# Mutating a minibinder against UPF0235 protein E3J40_04600

The target is UPF0235 protein E3J40_04600, from a Dehalococcoidia bacterium.

Target sequence: MEKEQVIVWVRVQPNASRNEVLGFKNGVLRVRIAAPPIKGKANQELIQYFSHILGIKKSTLTIAKGTTSKRKALGISGLTPDQVREQLAKLAMPKKGRPPV

Starting binder sequence: GESDYLWFQIMMMKPGPGDKAYGEVPVYDPKGKVYPLPGVLVREDMFNESLEKEMQKIINKYAKKPKFDQKELSKEIKKLLKKYQ

In silico complex, binder last:
């Protein structure tokens, strides 16, 4: 097996004032992206944001499905499945006293 | 009522070219503890908003119980998944 890819479903809220992971809702990671929903710009910002917060190269991140949709399949090949699970759990962990939505 | 909330993560894995993706459904509590659901495997083409909502509804039911029963949760999720085969 030469390449392994972990796919995580995200829902993108574009035109945000800052990039922000909001948490999981119904199994989908909700993310605010500080870019307009103009062809490719929000996707490029999403990739750059996750490259930064996961500490992996942009080339190991792809939009596997939903290029023109708010609900996207983010492909991650720069981390193992266990690393992805651990990193996303930390990023999406709710703040004390605040329910995830 | 806000401190006992569970959520799940969809994690699809594609082992290699030509292989079909399959997904695991880990469940998390507010302290970040991970509860794997053994034997719960999903295919990528089964996921949609309806399945996701029904799955969260079941998880919410178990989150409200005085004692979290991971084994019974797994059974109920498997039963749900059979409806989507």
């Amino acid at each position: 097996m030469e390449k392994e890819q972990v796919i995580v479903w995200v829902r993108v809220q574009p035109n945000a004032s800052r990039n922000e992971v909001l948490g999981f809702k119904n199994g989908v990671l909700r993310v605010r992206i500080a870019a307009p929903p103009i062809k490719g710009k929000a996707n490029q910002e999403l990739i750059q944001y996750f490259s930064h917060i996961l500490g992996i190269k942009k080339s190991t991140l792809t939009i596997a499905k939903g290029t023109t949709s708010k609900r996207k399949a983010l492909g991650i090949s720069g981390l193992t499945p266990d690393q992805v699970r651990e990193q996303l759990a930390k990023l999406a962990m709710p703040k004390k006293g605040r329910p995830p939505v | 009522g806000e401190s006992d909330y569970l959520w799940f993560q969809i994690m699809m894995m594609k082992p290699g070219p030509g292989d079909k993706a399959y997904g695991e459904v880990p469940v998390y509590d507010p302290k970040g503890k991970v509860y794997p659901l053994p034997g719960v495997l999903v295919r990528e083409d089964m996921f949609n908003e309806s399945l996701e909502k029904e799955m969260q509804k079941i998880i919410n039911k178990y989150a409200k119980k005085p004692k979290f029963d991971q084994k019974e949760l797994s059974k109920e999720i498997k039963k749900l998944l059979k409806k989507y085969q």

All structures and effects described here are computed predictions, untested by experiment.

## Step 1: E44H and E52Q

Do the binder mutations E44H and E52Q rate as positive, negative or null for affinity?

Negative, the prediction says. They remove acidic charges from a loop and helix 1. Neither the start nor the variant docks reliably, so contacts cannot explain the loss. The start remains the parent sequence, the design on which mutations are made.

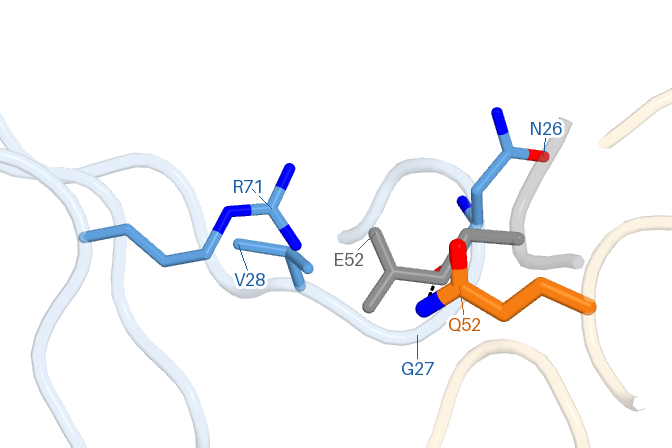
E52Q near target N26, G27, V28 and R71, with the old side chain gray, the new one orange and target residues blue. Throughout, dashed lines are the polar contacts of just the one model drawn; the text goes by what most predictions agree on, which may be fewer bonds.

## Step 2: W7M, M11V and M12V

Does the W7M, M11V, M12V variant bind less or more avidly than the parent sequence?

Less avidly, as modelled. Side chains shrink in strand 1, strand 2 and the intervening loop, and the binder's placement stays uncertain.

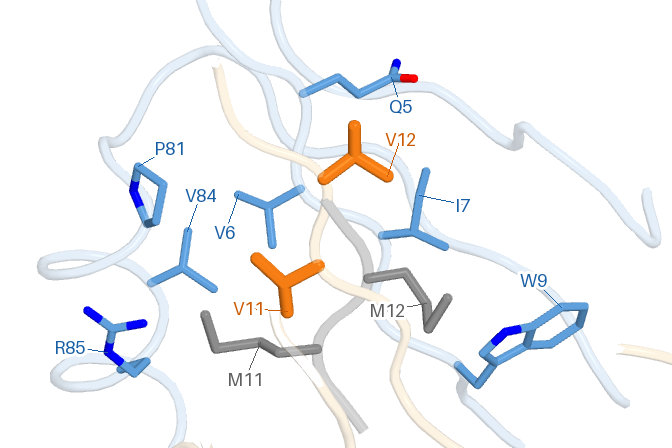
M11V and M12V, with target Q5, I7, P81 and R85.

## Step 3: P30I and E49Q

Are P30I and E49Q favourable for binding?

No, they are predicted to be unfavourable. Replacing a rigid loop proline and neutralising a helix 1 glutamate yields no trustworthy interface to interpret.

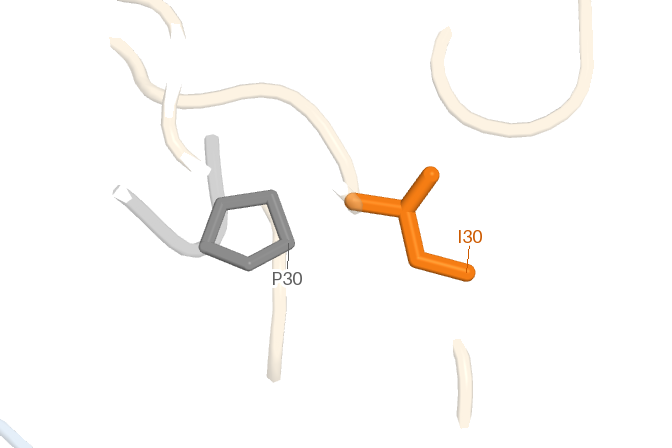
P30I, with the old binder overlaid on the new pose and no target residue close enough to draw.

## Step 4: I10Q, M11E and P26D

Should I10Q, M11E and P26D count as a gain of binding?

No, computed binding falls. Two hydrophobic loop residues turn polar and strand 3 gains an acid, without a binding mode emerging.

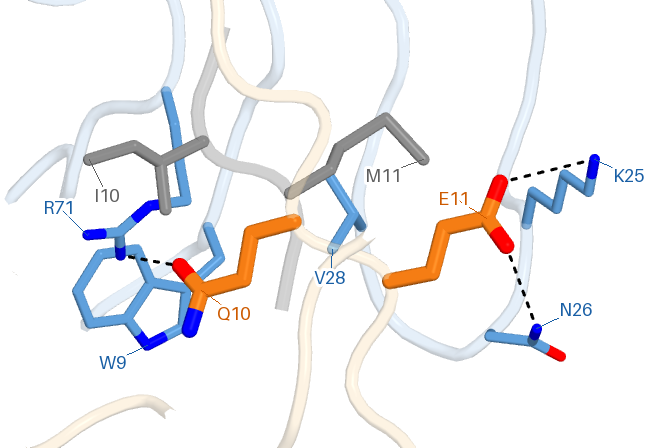
M11E and I10Q near target W9, N26 and V28, with the old binder overlaid on the new pose.

## Step 5: I10M and E52R

Could I10M and E52R give the binder a tighter hold?

No, a looser hold is expected. The loop residue stays hydrophobic while the helix 1 charge reverses. Docking remains too uncertain to suggest a cause.

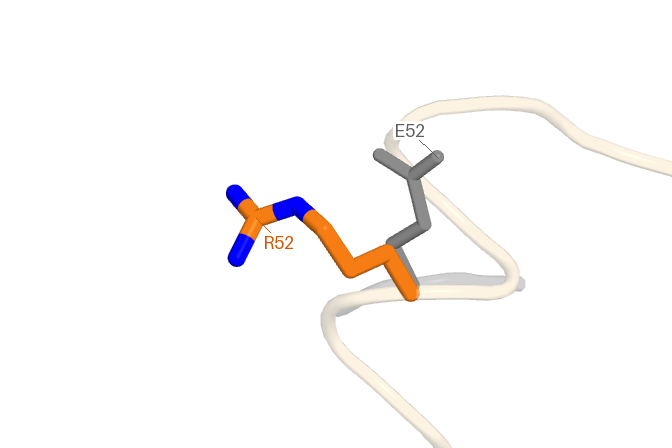
E52R, with the old binder overlaid on the new pose and no target residue within drawing range.

## Step 6: F8M and P15D

Are F8M and P15D positive, negative or null for affinity?

Negative, by prediction. Strand 1 loses an aromatic ring and a loop proline becomes acidic, again with no dependable contacts to compare.

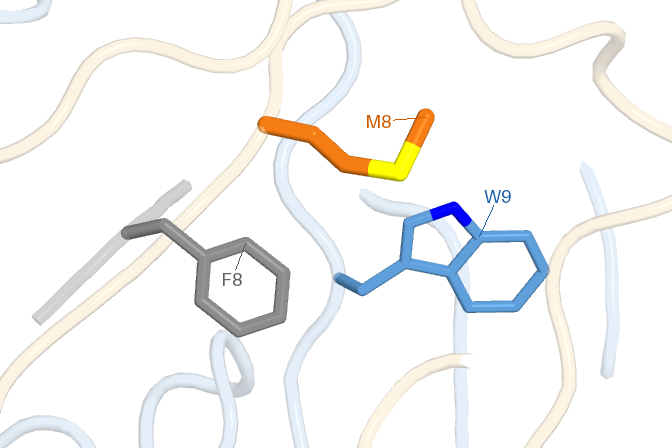
F8M near target W9, with the old binder overlaid on the new pose.

## Step 7: N48H and Q56H

With N48H and Q56H, is the target bound less or more avidly?

Less avidly, in the model. Histidines in a loop and helix 1 leave the pose unresolved, and the parent sequence is still the start.

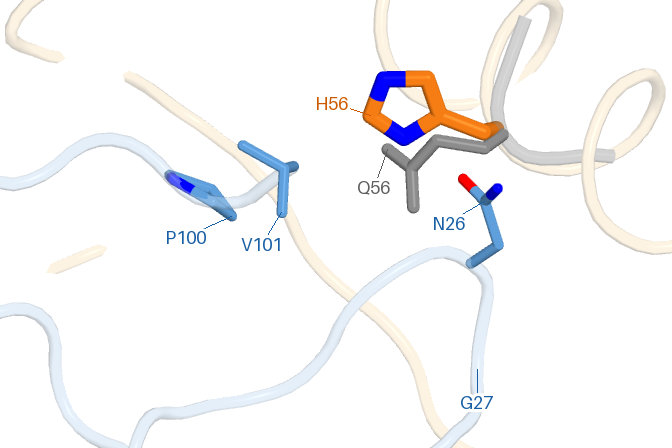
Q56H, with target N26, G27, P100 and V101.

## Step 8: K14R and E52T

Would you call K14R with E52T a favourable change?

Yes, it is predicted to be favourable, and a definite pose appears. In strand 2, binder R14 forms a backbone-to-backbone hydrogen bond with target Q5. In helix 1, binder T52 rests against target N26 and hydrogen-bonds to its backbone.

Threonine's short, hydroxyl-bearing side chain may fit where glutamate, glutamine and arginine are too long, though neither mutation is tested alone. Both enter the parent sequence.

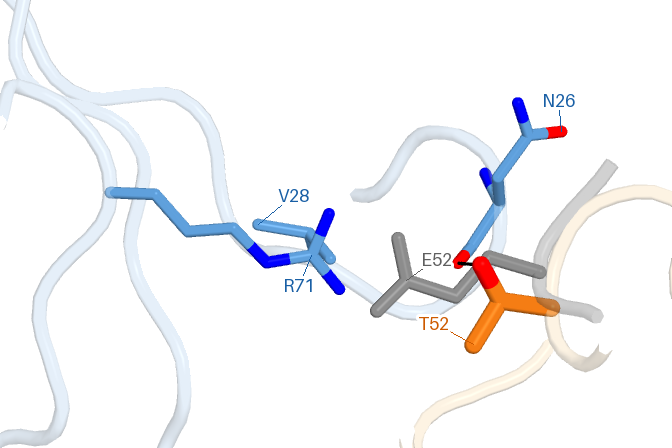
E52T, with target N26, V28 and R71.

## Step 9: E2R and E44K

Do E2R and E44K make a gain-of-binding variant?

No, predicted binding drops sharply and the pose becomes unreliable. Of these binder loop residues, E2 has no stable contact beforehand, while E44 grazes target K65. A lysine facing that lysine plausibly turns attraction into repulsion, although E2R may contribute.

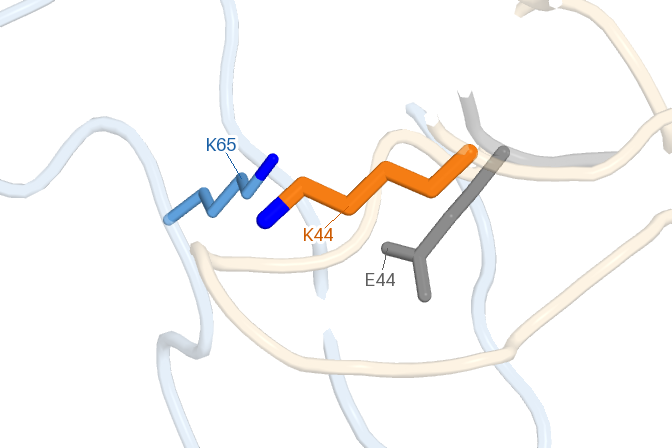
E44K near target K65, with the variant overlaid on the earlier pose.

## Step 10: R14Y and N48Q

Could R14Y and N48Q tighten the hold?

No, the modelled hold loosens. Binder Y14 keeps the backbone bond to target Q5 and adds packing against target I7, while binder loop position 48 loses its faint contact with target R71. These contacts do not clearly explain the decline.

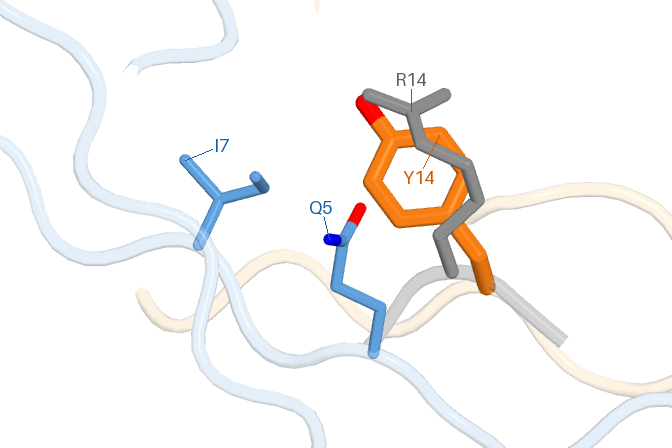
R14Y, with target Q5 and I7.

## Step 11: W7I and T52H

How do W7I and T52H rate for affinity: positive, negative or null?

Negative, as computed, with no settled pose. In the parent sequence, binder W7 lies against target F24 and M93, and binder T52 bonds to target N26. Isoleucine may cover too little hydrophobic surface, or histidine may be too bulky to preserve the bond.

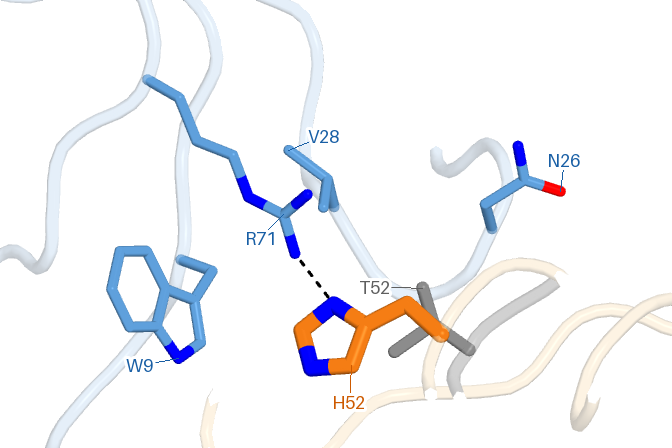
T52H, with target W9, N26, V28 and R71.

## Step 12: E24D and G32P

Does the E24D, G32P variant bind less or more avidly?

Far less avidly, by prediction, and its placement is uncertain. Beforehand, binder E24 in strand 3 only brushes target R85, as binder G32 in strand 4 does target M93. Proline restricts the backbone and lacks an amide hydrogen, so a disrupted strand may matter more than either contact.

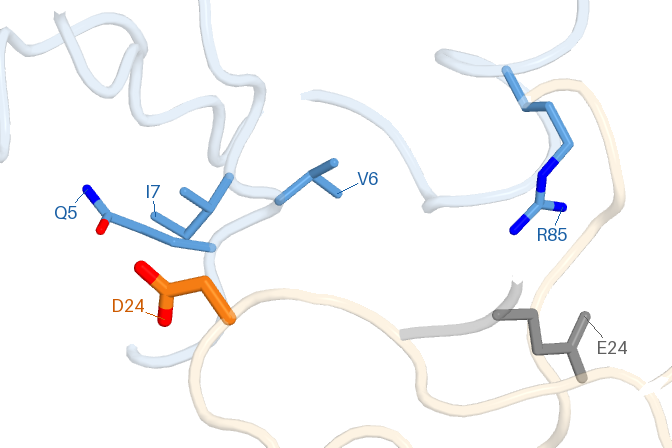
E24D near target Q5, V6, I7 and R85, with the variant overlaid on the earlier pose.

## Step 13: F8T and M12L

Is F8T with M12L favourable for binding?

No, it is modelled as unfavourable, and reliable docking is lost. In the parent sequence, binder F8 covers target N26 and G27, while binder M12 meets target I7 through both backbone bonding and packing. Losing the flat ring or branching the flexible side chain could spoil that fit.

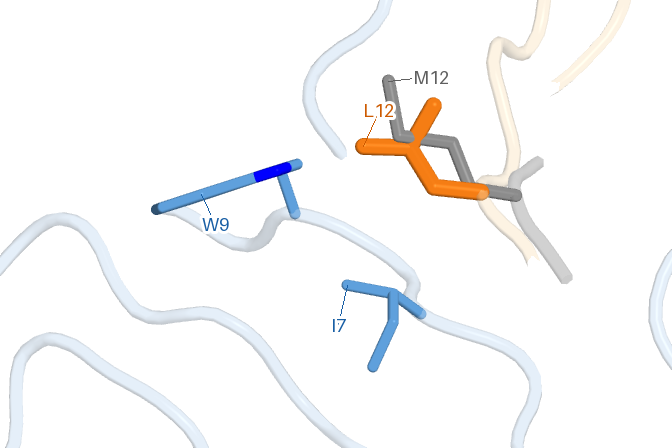
M12L, with target I7 and W9.

## Step 14: P15K and P26W

Should P15K with P26W be considered a gain of binding?

Yes, the predicted gain over the step 8 design is large. Binder P15 skims target K3 and E4, and its lysine replacement skims only E4. Binder W26, like the proline before it, lies against target R85. Elsewhere, binder Y28 gains a hydrogen bond to target R85, binder F47 shifts from target R71 to V28, and binder M11 leaves target P81.

Tryptophan's broad ring suits arginine, and removing a strand proline may steady the fold, but credit cannot be divided. Both mutations are carried forward.

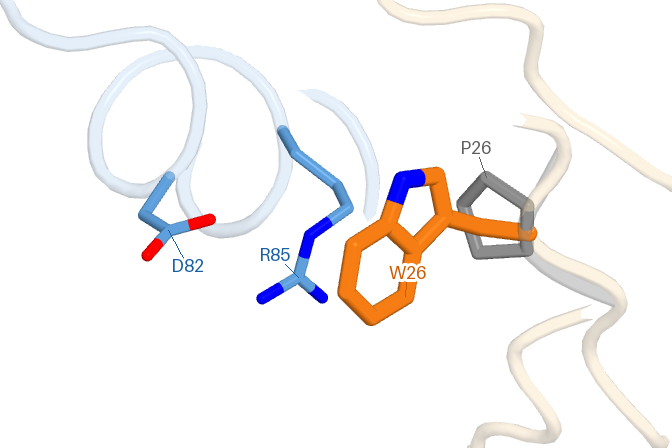
P26W, with target D82 and R85.

## Step 15: W7Y and M11L

Could W7Y and M11L give a tighter grip?

No, a looser one is predicted. Binder position 7 keeps target F24 but loses A89. Binder position 11 adds target V6 and V8 to its contacts with V84 and R85. The smaller ring's reduced reach may outweigh that extra packing.

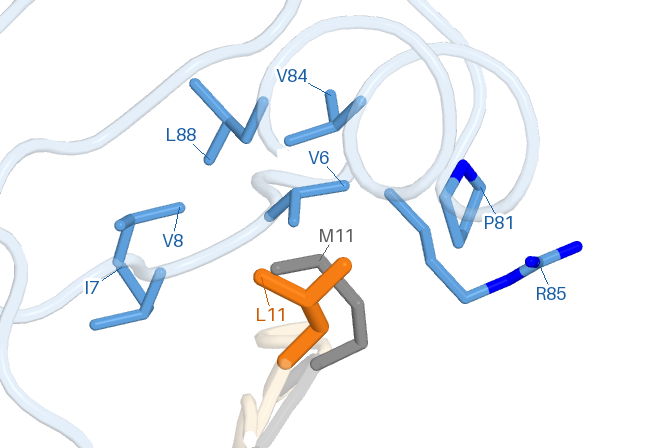
M11L, with target V6, V8, V84 and R85.

## Step 16: M13V and P30F

Is the effect of M13V and P30F on affinity positive, negative or null?

Positive, in the model. Binder position 13 keeps target E4 and P81 but loses Q5, and binder position 30 still only grazes target M93. Contacts do not explain the gain, though valine's preference for strands might. Both mutations join the parent sequence.

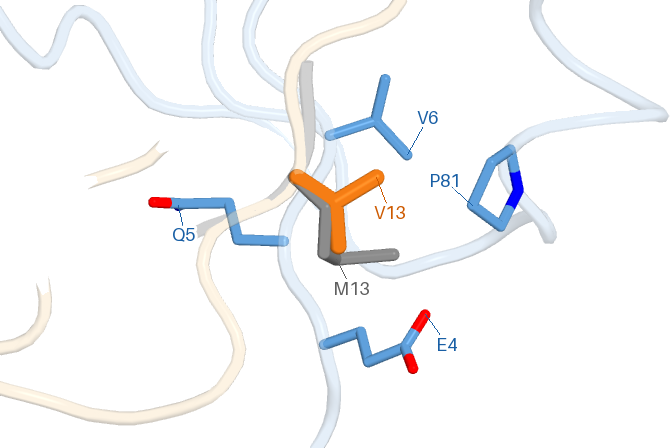
M13V, with target E4, Q5, V6 and P81.

## Step 17: M11V, V34K and N48T

Do M11V, V34K and N48T make binding less or more avid?

More avid, as computed, and all three are kept. Binder V11 retains target V84 and R85 and adds V8 and P81, suggesting a snug hydrophobic fit. Binder position 34, in strand 4, loses its marginal contact with target R85, and binder Y28 loses its hydrogen bond there. Binder position 48 still brushes target R71.

M11V also appears in the losing variant of step 2, so any benefit probably depends on context.

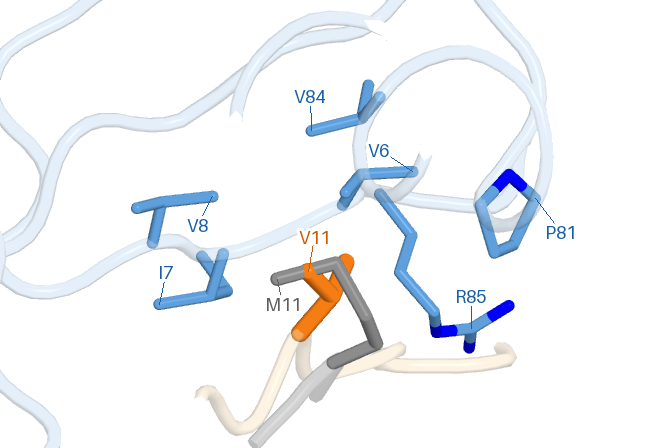
M11V, with target V8, P81, V84 and R85.

## What the target wants from a binder

The step 17 design is the best overall, with far better predicted binding than the start.

Final binder sequence: GESDYLWFQIVMVRKGPGDKAYGEVWVYDFKGKKYPLPGVLVREDMFTESLTKEMQKIINKYAKKPKFDQKELSKEIKKLLKKYQ

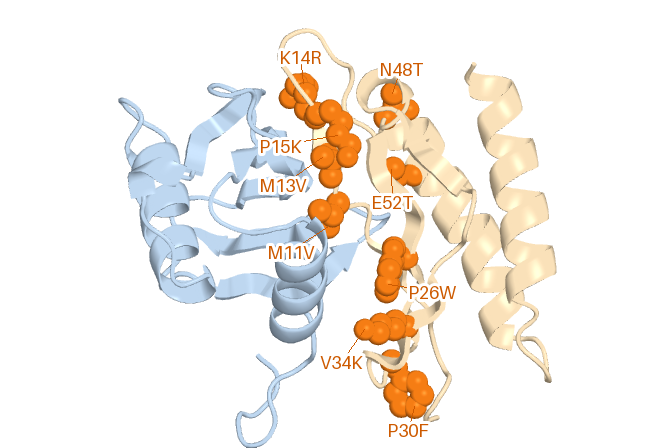
The final complex, with the target pale blue, the binder pale orange and side chains that differ from the start as orange spheres.

The predictions favour strand pairing, with binder M12 and R14 bonded to the backbone of target I7 and Q5. Beside them, compact valines at binder positions 11 and 13 meet target P81, the former also reaching V8, V84 and R85.

Aromatic side chains supply much of the modelled packing. Binder W7 covers target F24 and A89, binder F8 meets target N26 and G27, and binder F47 meets target W9, V28 and R71. Binder W26 and Y28 lie against target R85 and A89, respectively.

Polar groups are favoured where they find partners. Binder Q9 and T52 hydrogen-bond to the backbone of target R85 and N26, while binder K15 and E44 form salt bridges with target E4 and K65.

The predictions discourage shrinking the rings at binder positions 7 and 8, putting lysine at 44, placing a bulky residue at 52, or introducing proline into strand 4. Each warning is an inference, since every step combines mutations.